The target was the serine-protein kinase RsbW from Cyanophyceae.

Target sequence: MSQTIFLQVTTSLSDLVPVLNWFEQLPHTSVPNADWLRCKTALAEVFTNSVRHAHRDMPSETPISLEANLTDSSIEIKVFDFGAGFDLSEKLSKLDEVDVMALGGRGLDLISQMVDVFTYDKTSDGRNCMKIVRYYVPIS

Starting antibody Fv, numbered sequentially along each chain (H: heavy, L: light, target unprefixed): VH: QVQLVQSGAEVKKPGASVKVSCKASGYTFTDFAMHWVRQAPGQGLEWMGYINPIVGYTKYNEKFRGKATMTSDTSASTAYMELSSLRSDDTAVYYCARSTGFNWALGYWGQGTTVTVSS VL: DIVMTQSPSTLSASVGDRVTITCKASQDIYMMLAWYQQKPGKAPKLLISDASSLQSGVPSRFSGSGSGTEFTLTISSLQPDDFATYFCQQYFMIYLTFGQGTKLEIK

Computed backbone of the complex, before any changes:
């Protein structure tokens, strides 16, 4: 069984509240609380990354688009932005460096610890897509 | 198949209000935003705003802020747009429209509701 | 606001002609552009999204191209059913805007 929900919001940290409320509407009664909470935390960090870093030089009206998909064994979240982008794998490989952590790598590190899949790729329409996936064992 | 069926034409006097409905079928109502677009007689299309029905998140074109109010009833799979303090220049056809999916091209449209404001 | 400017405002053409309608955005909208067809008394119909992606059931004589600030809609061989008004629309910003329209008339 699969359910997908969509939301589009602005480049504003005040929209984090509606983002998290939207995510909570997925019917997650079969998701263990620890898995659910990690996904919510990861979503908050991904959204904050889009506002503070990817859209740093963009108007507040620039959209951030979100998609969340819940299956019987996985939670997938995609957050789309319009920044210049960056090489996520390279940035994650340098998180041990003091300079990288001092320059705001903490949010990315937190995300990487909470999810099973974490990618950031350009899409064909010119956006960037930050995708996170967490696998879980359902509560019967 | 996706269908958006709007309420019937309305004739109103200046100063009144009107509430246009848009009943959705053929999809899960809460999965997609609902947009409202107006077309004055002989004119082009003008976006008024949208509502995301799952949480009631709205954004309005500033021209219609304070004039239009968008709501939804998820149990009835119906979106509403209310216009207040009607004036003759509010005479137009009002469409509801749903996005195609993730992107915000408007793939599905209601048949339109004509609102006529005359003294 | 992102201003969408279409040209021409009116286009007269014959069945079988190739026609091109242009749309300019006042700023970079990437590929986030849609094209609509509207006939009198009817709701708009989406033809193309993402500048060039043809919607299901739309004839292959319709095509879109462009990115950034300049976009075109092309009809390779006009049919009688194609005489209508055409609108472009950007969805890069939350505040959606439409072009003023191009009326395609029979010559």
């Amino acid at each position: 069984m699969s359910q997908t929900i969509f939301l589009q919001v602005t480049t504003s940290l005040s929209d984090l509240v509606p983002v998290l409320n939207w995510f909570e509407q997925l019917p997650h009664t079969s998701v263990p609380n620890a898995d659910w909470l990690r996904c919510k935390t990861a979503l908050a960090e991904v959204f904050t990354n889009s506002v503070r870093h990817a859209h740093r030089d963009m108007p507040s009206e620039t959209p951030i688009s979100l998609e969340a998909n819940l299956t019987d064994s996985s939670i997938e979240i995609k957050v789309f932005d319009f920044g210049a982008g960056f090489d996520l794998s390279e940035k994650l490989s340098k998180l041990d460096e003091v300079d990288v952590m001092a320059l705001g790598g903490r949010g990315l590190d937190l995300i990487s610890q909470m999810v099973d899949v974490f990618t950031y790729d350009k899409t064909s329409d010119g956006r960037n897509c930050m995708k996170i996936v967490r696998y879980y064992v359902p509560i019967s | 198949q996706v269908q958006l069926v709007q309420s019937g034409a309305e004739v109103k006097k200046p100063g009144a209000s009107v509430k246009v409905s848009c009943k959705a079928s053929g999809y899960t109502f809460t999965d997609f935003a609902m947009h409202w677009v107006r077309q004055a007689p002989g004119q082009g299309l003008e976006w008024m705003g949208y509502i995301n029905p799952i949480v009631g998140y709205t954004k309005y074109n500033e021209k219609f802020r304070g004039k239009a109010t968008m709501t939804s009833d998820t149990s009835a799979s119906t979106a509403y747009m209310e216009l207040s303090s009607l004036r003759s220049d509010d005479t137009a056809v009002y469409y509801c429209a749903r996005s195609t999916g993730f992107n915000w091209a408007l793939g599905y449209w209601g048949q339109g509701t004509t609102v006529t404001v005359s003294s | 606001d992102i201003v969408m400017t279409q040209s021409p405002s009116t286009l007269s053409a014959s069945v079988g002609d190739r026609v091109t309608i242009t749309c300019k955005a006042s700023q970079d909208i990437y590929m986030m552009l849609a094209w609509y067809q509207q006939k009198p008394g009817k709701a708009p119909k989406l033809l193309i999204s993402d500048a060039s992606s043809l919607q299901s059931g739309v004839p292959s004589r319709f095509s879109g191209s462009g990115s950034g600030t300049e976009f075109t809609l092309t009809i390779s061989s006009l049919q009688p059913d194609d005489f209508a008004t055409y609108f472009c629309q950007q969805y890069f910003m939350i505040y959606l805007t439409f072009g003023q329209g191009t009326k395609l008339e029979i010559k």

All structures and outcomes described here were predicted by computation, and none was measured in an experiment.

In the first mutant, D to S at position H:31, in CDR-H1, was a predicted gain for binding. The aspartate had only grazed target T4, I5 and F6. The serine hydrogen-bonded to the T4 backbone and made a main-chain hydrogen bond with F6, although H:F102 lost its packing against F6, S65 and F80. A small, uncharged residue probably let the loop settle closer to this target strand. The mutant became the reference, the design on which further substitutions were made and judged.

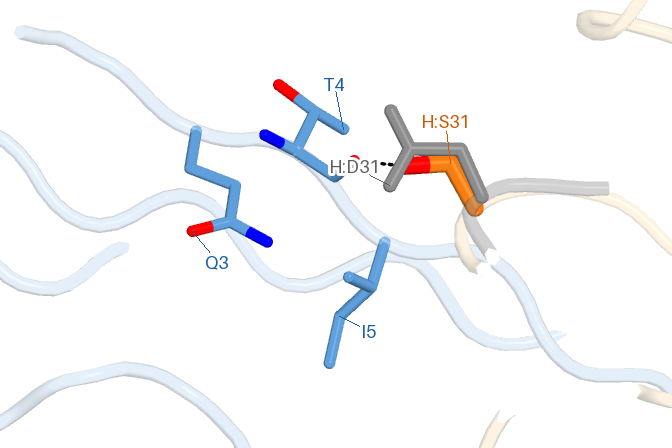
D to S at H:31 beside target Q3, T4 and I5, with the old side chain gray, the new one orange and target residues blue. In every panel, a dashed line is a polar contact in that particular model; the text counts only contacts that most of the models share.

The predicted verdict on M to V at position L:93, in CDR-L3, was a large setback. The methionine had rested against target P59 and E61, and with valine the complex could not be modelled reliably. Branching close to the backbone may have disturbed the loop, but no contacts were available to confirm this. The reference was kept.

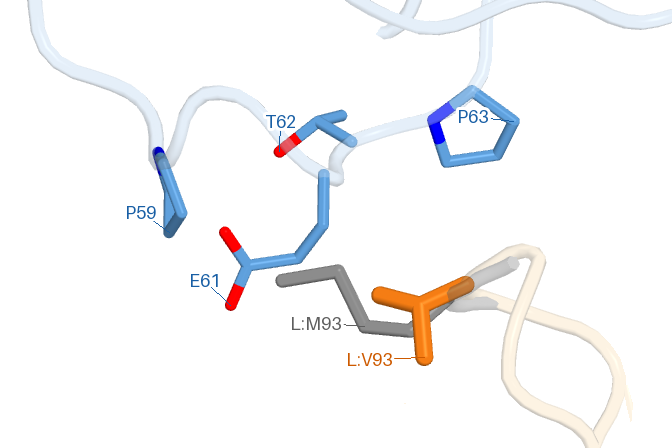
M to V at L:93, with target P59, E61, T62 and P63.

With Y to H at position H:57 in CDR-H2 and M to W at position L:32 in CDR-L1, the target was expected to find the binder a far looser partner. H:Y57 had covered target V9, D15 and P18 and hydrogen-bonded to D15, while L:M32 had lain against F82 and R127. The mutant had no dependable placement and was dropped. Histidine may have been too short or tryptophan too bulky, but their effects could not be separated.

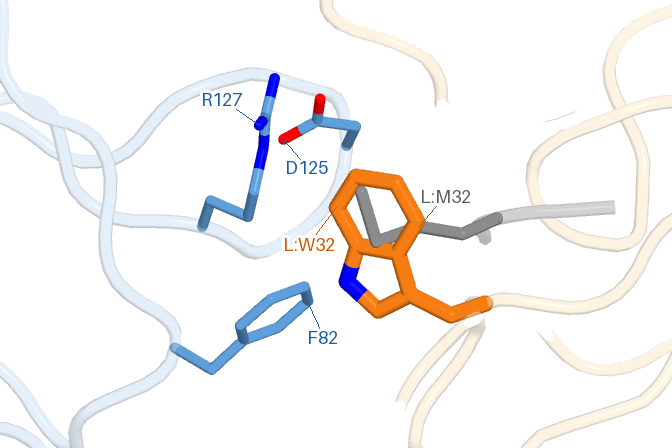
M to W at L:32, with target F82, D125 and R127.

Carrying G to P at position H:101, in CDR-H3, the binder was predicted to be much weaker than the reference. The glycine had scarcely reached target F6, so lost contact hardly explained why no convincing complex emerged. Proline restricts the backbone and removes its amide hydrogen, either of which might have upset this loop. Glycine stayed.

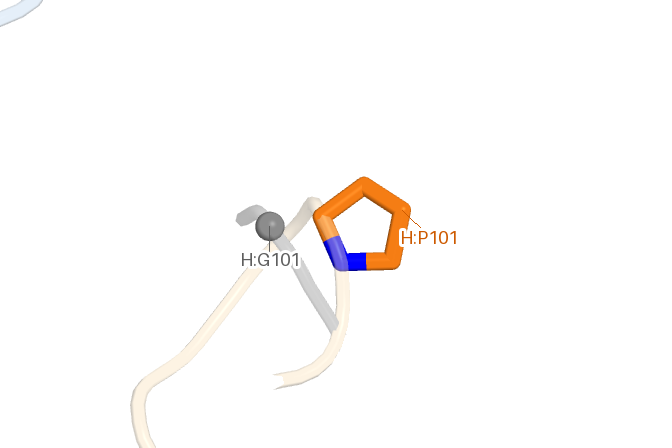
G to P at H:101, with no target residue near enough to be drawn.

W to M at position H:104, also in CDR-H3, was a large gain for computed binding. Tryptophan had packed against target Q8, whereas methionine reached both Q8 and P63, and the backbone of nearby H:G101 gained a hydrogen bond to Q8. The slimmer, flexible side chain apparently fitted where the rigid rings had held the loop away. This mutant became the reference.

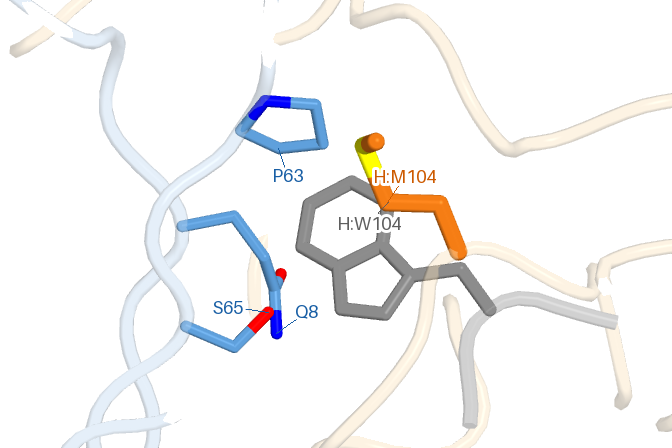
W to M at H:104, with target Q8, P63 and S65.

Taken together, Y to K at position L:30 in CDR-L1 and F to I at position L:92 in CDR-L3 amounted to a neutral change in the prediction. The tyrosine had only brushed target M58 and F82. The lysine leaned on F82, and the isoleucine preserved the phenylalanine's contact with that same ring, while L:M93 lost its packing on P59. F82 seemed to accept aliphatic neighbors as well as aromatic ones, but neither substitution was carried forward.

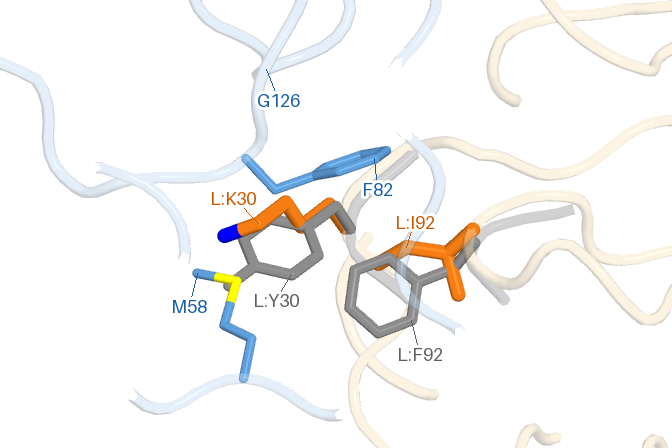
Y to K at L:30 and F to I at L:92, with target M58, F82 and G126.

Introducing Y to N at position H:57 gave the target a far looser predicted partner. In the reference, this tyrosine lay across target V9, D15 and P18 and hydrogen-bonded to both D15 and the T10 backbone. The mutant yielded no trustworthy binding geometry and was set aside. Asparagine can form hydrogen bonds, but probably lacked the reach and broad surface needed to span strand and helix.

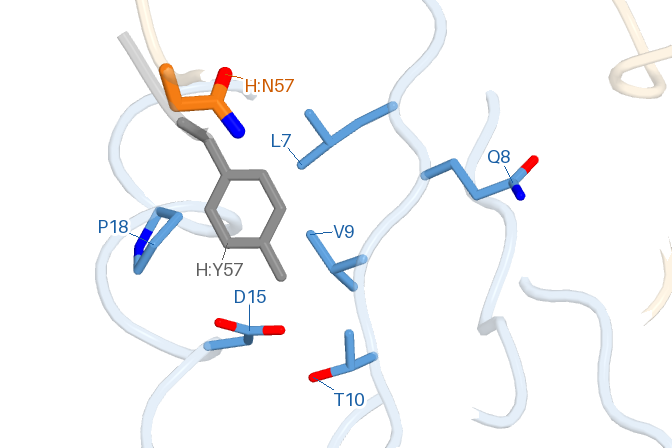
Y to N at H:57, with target L7, Q8, V9, T10, D15 and P18.

With Y to A at position H:50, in CDR-H2, the binder was modelled as much weaker than the reference. The tyrosine had hydrogen-bonded to the backbone of target Q8, and the alanine mutant could not be placed with any certainty. A methyl group could not replace that bond, and removing the ring may also have left a cavity. Tyrosine was retained.

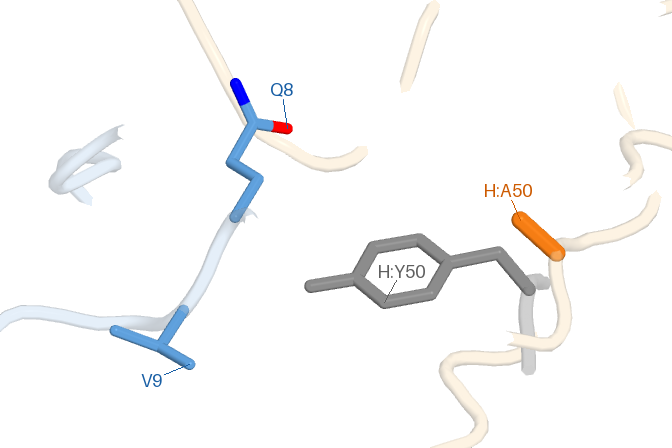
Y to A at H:50, with target Q8 and V9.

Y to R at position H:57, combined with F to N at position H:102 in CDR-H3, was a large predicted loss for binding. Besides the tyrosine, this removed a ring that had contacted target F6 and R127, at a residue whose backbone bonded to S65 and R127. No reliable complex resulted, and the reference stood. The earlier asparagine mutant suggested that losing H:Y57 could have sufficed, though the share of each substitution was unknown.

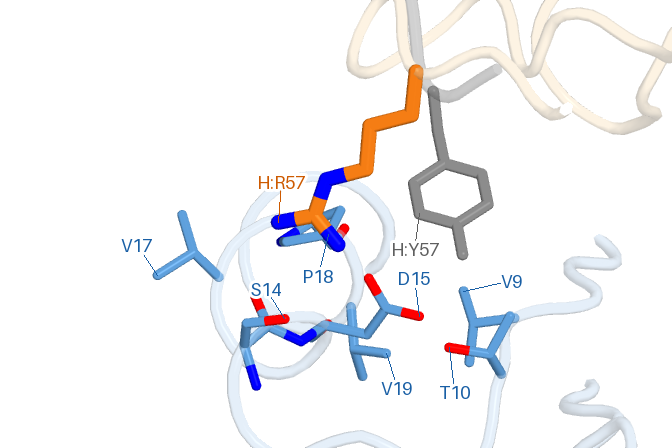
Y to R at H:57, laid onto the earlier design's pose, with target residues including V9, T10, D15 and P18.

For F to P at position H:102 together with Y to F at position L:91 in CDR-L3, the computed result was an improvement. Proline kept the contact with target F6 but, in this model, gave up the packing on R127 and the backbone bonds to S65 and R127. L:Y91 had just skimmed P63, and L:F91 made no consistent target contact. The contacts therefore did not explain the gain. Proline may have stiffened the loop in a useful shape, but neither substitution was tested alone. Both entered the reference.

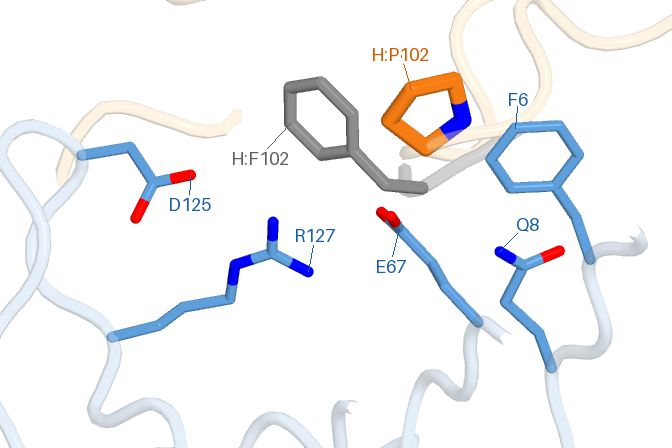
F to P at H:102, with target F6, Q8, E67, D125 and R127.

Once M to S at position L:93 was introduced, the target was predicted to find the binder a tighter partner. Methionine had packed against the target loop at P59, E61 and T62, while serine made only glancing contact with E61 and P63. That packing appeared dispensable. Since valine had fared badly here, an unbranched side chain, preferably small and polar, may have suited the conformation of CDR-L3. Serine was carried forward.

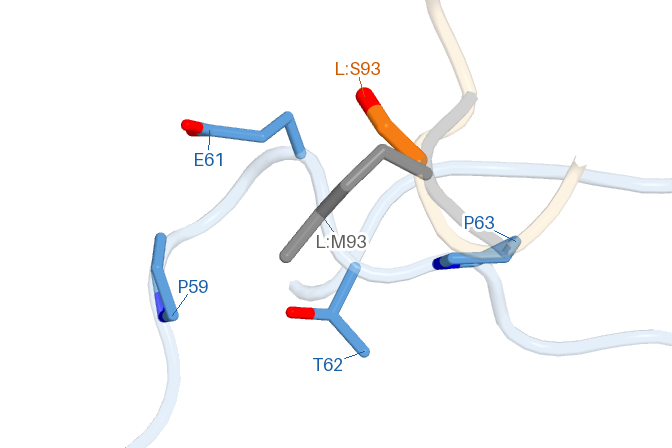
M to S at L:93, with target P59, E61, T62 and P63.

Carrying M to Q at position H:104 and I to V at position L:94 in CDR-L3, the binder was expected to be weaker than the reference. Glutamine still met target Q8 but no longer P63. Valine held T10, P63 and a main-chain hydrogen bond with E61, but lost the isoleucine's packing against Q8, V9 and E61. The bond from H:G101 to Q8 and the contact of L:F92 with T62 also disappeared. The pair was not adopted.

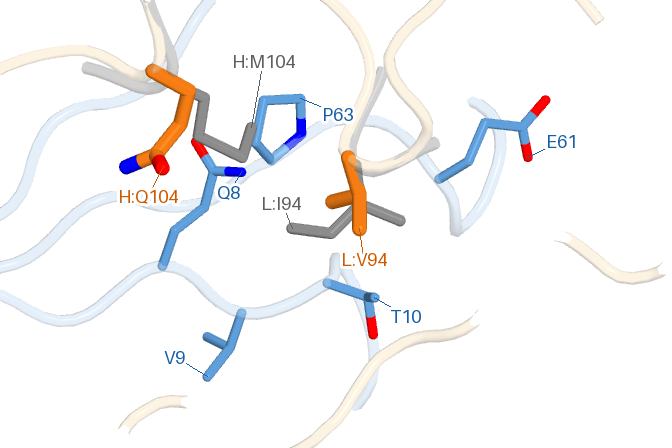
I to V at L:94 and M to Q at H:104, with target Q8, V9, T10, E61 and P63.

On its own, I to V at position L:94 was roughly binding-neutral in the prediction. The shorter side chain let go of target Q8 and V9 while keeping T10, E61, P63 and the main-chain bond. This pointed to glutamine at H:104, alone or in combination, as the source of the preceding loss, perhaps because its polar amide suited P63 less well than methionine did. The reference kept isoleucine.

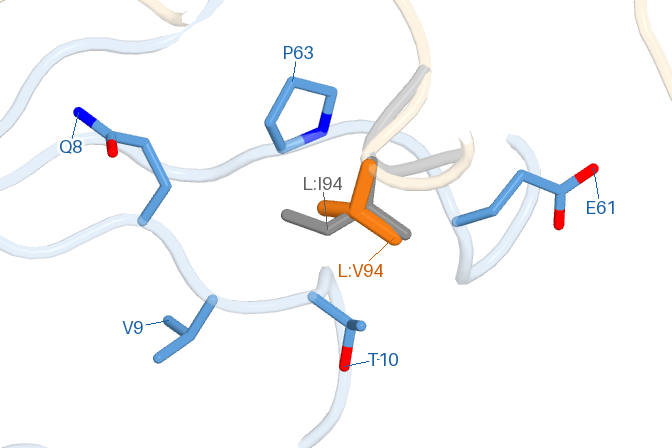
I to V at L:94, with target Q8, V9, T10, E61 and P63.

The modelled outcome for G to Y at position H:101 was a setback. Glycine's backbone bond to target Q8 gave way to packing against F6, Q8, S65 and E67 and a hydrogen bond to the L66 backbone. Elsewhere, however, H:S31 lost its contact with I5, H:I54 with W22, and H:P102 with F6. The ring probably made room for itself by shifting the heavy-chain loops. As with proline, glycine's small size and backbone freedom seemed hard to replace, and the reference was unchanged.

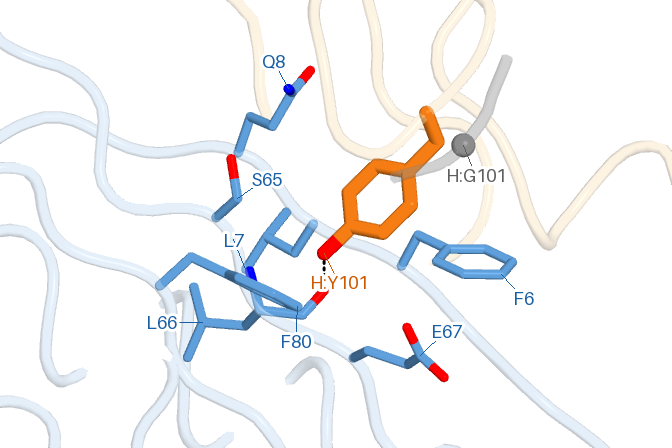
G to Y at H:101, with target residues including F6, Q8, S65, L66 and E67.

The best design overall combined H:S31, H:P102, H:M104, L:F91 and L:S93. It was predicted to bind far better than the starting Fv, with a confidently modelled interface.

Final sequence: VH: QVQLVQSGAEVKKPGASVKVSCKASGYTFTSFAMHWVRQAPGQGLEWMGYINPIVGYTKYNEKFRGKATMTSDTSASTAYMELSSLRSDDTAVYYCARSTGPNMALGYWGQGTTVTVSS VL: DIVMTQSPSTLSASVGDRVTITCKASQDIYMMLAWYQQKPGKAPKLLISDASSLQSGVPSRFSGSGSGTEFTLTISSLQPDDFATYFCQQFFSIYLTFGQGTKLEIK

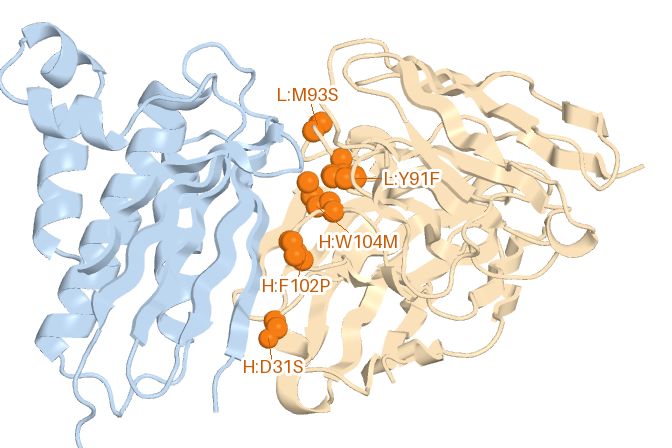
The whole final complex, with the target pale blue, the binder pale orange and side chains that differ from the start as orange spheres.

For this target, the predictions favored a binder that hydrogen-bonded along the strand from Q3 to T10, through a small polar residue at H:31, tyrosine at H:50, asparagine at H:52 and the backbone of glycine at H:101. They favored tyrosine at H:57 to bridge that strand and the helix at D15 and P18, with hydrophobic H:I54 and H:V55 lying against W22. Around Q8 and P63, flexible methionine did best at H:104, and either isoleucine or valine served at L:94. Nonpolar L:M32 and L:F92 covered F82, serine was preferred at L:93, and H:P102 and L:F91 were supported only as a pair.

The predictions argued against replacing the tyrosines at H:50 and H:57, and against proline or tyrosine at H:101, valine at L:93, and tryptophan or probably glutamine at H:104. They tended to favor side chains that let the loops sit close to the target over bulk that added contacts at a neighbor's expense.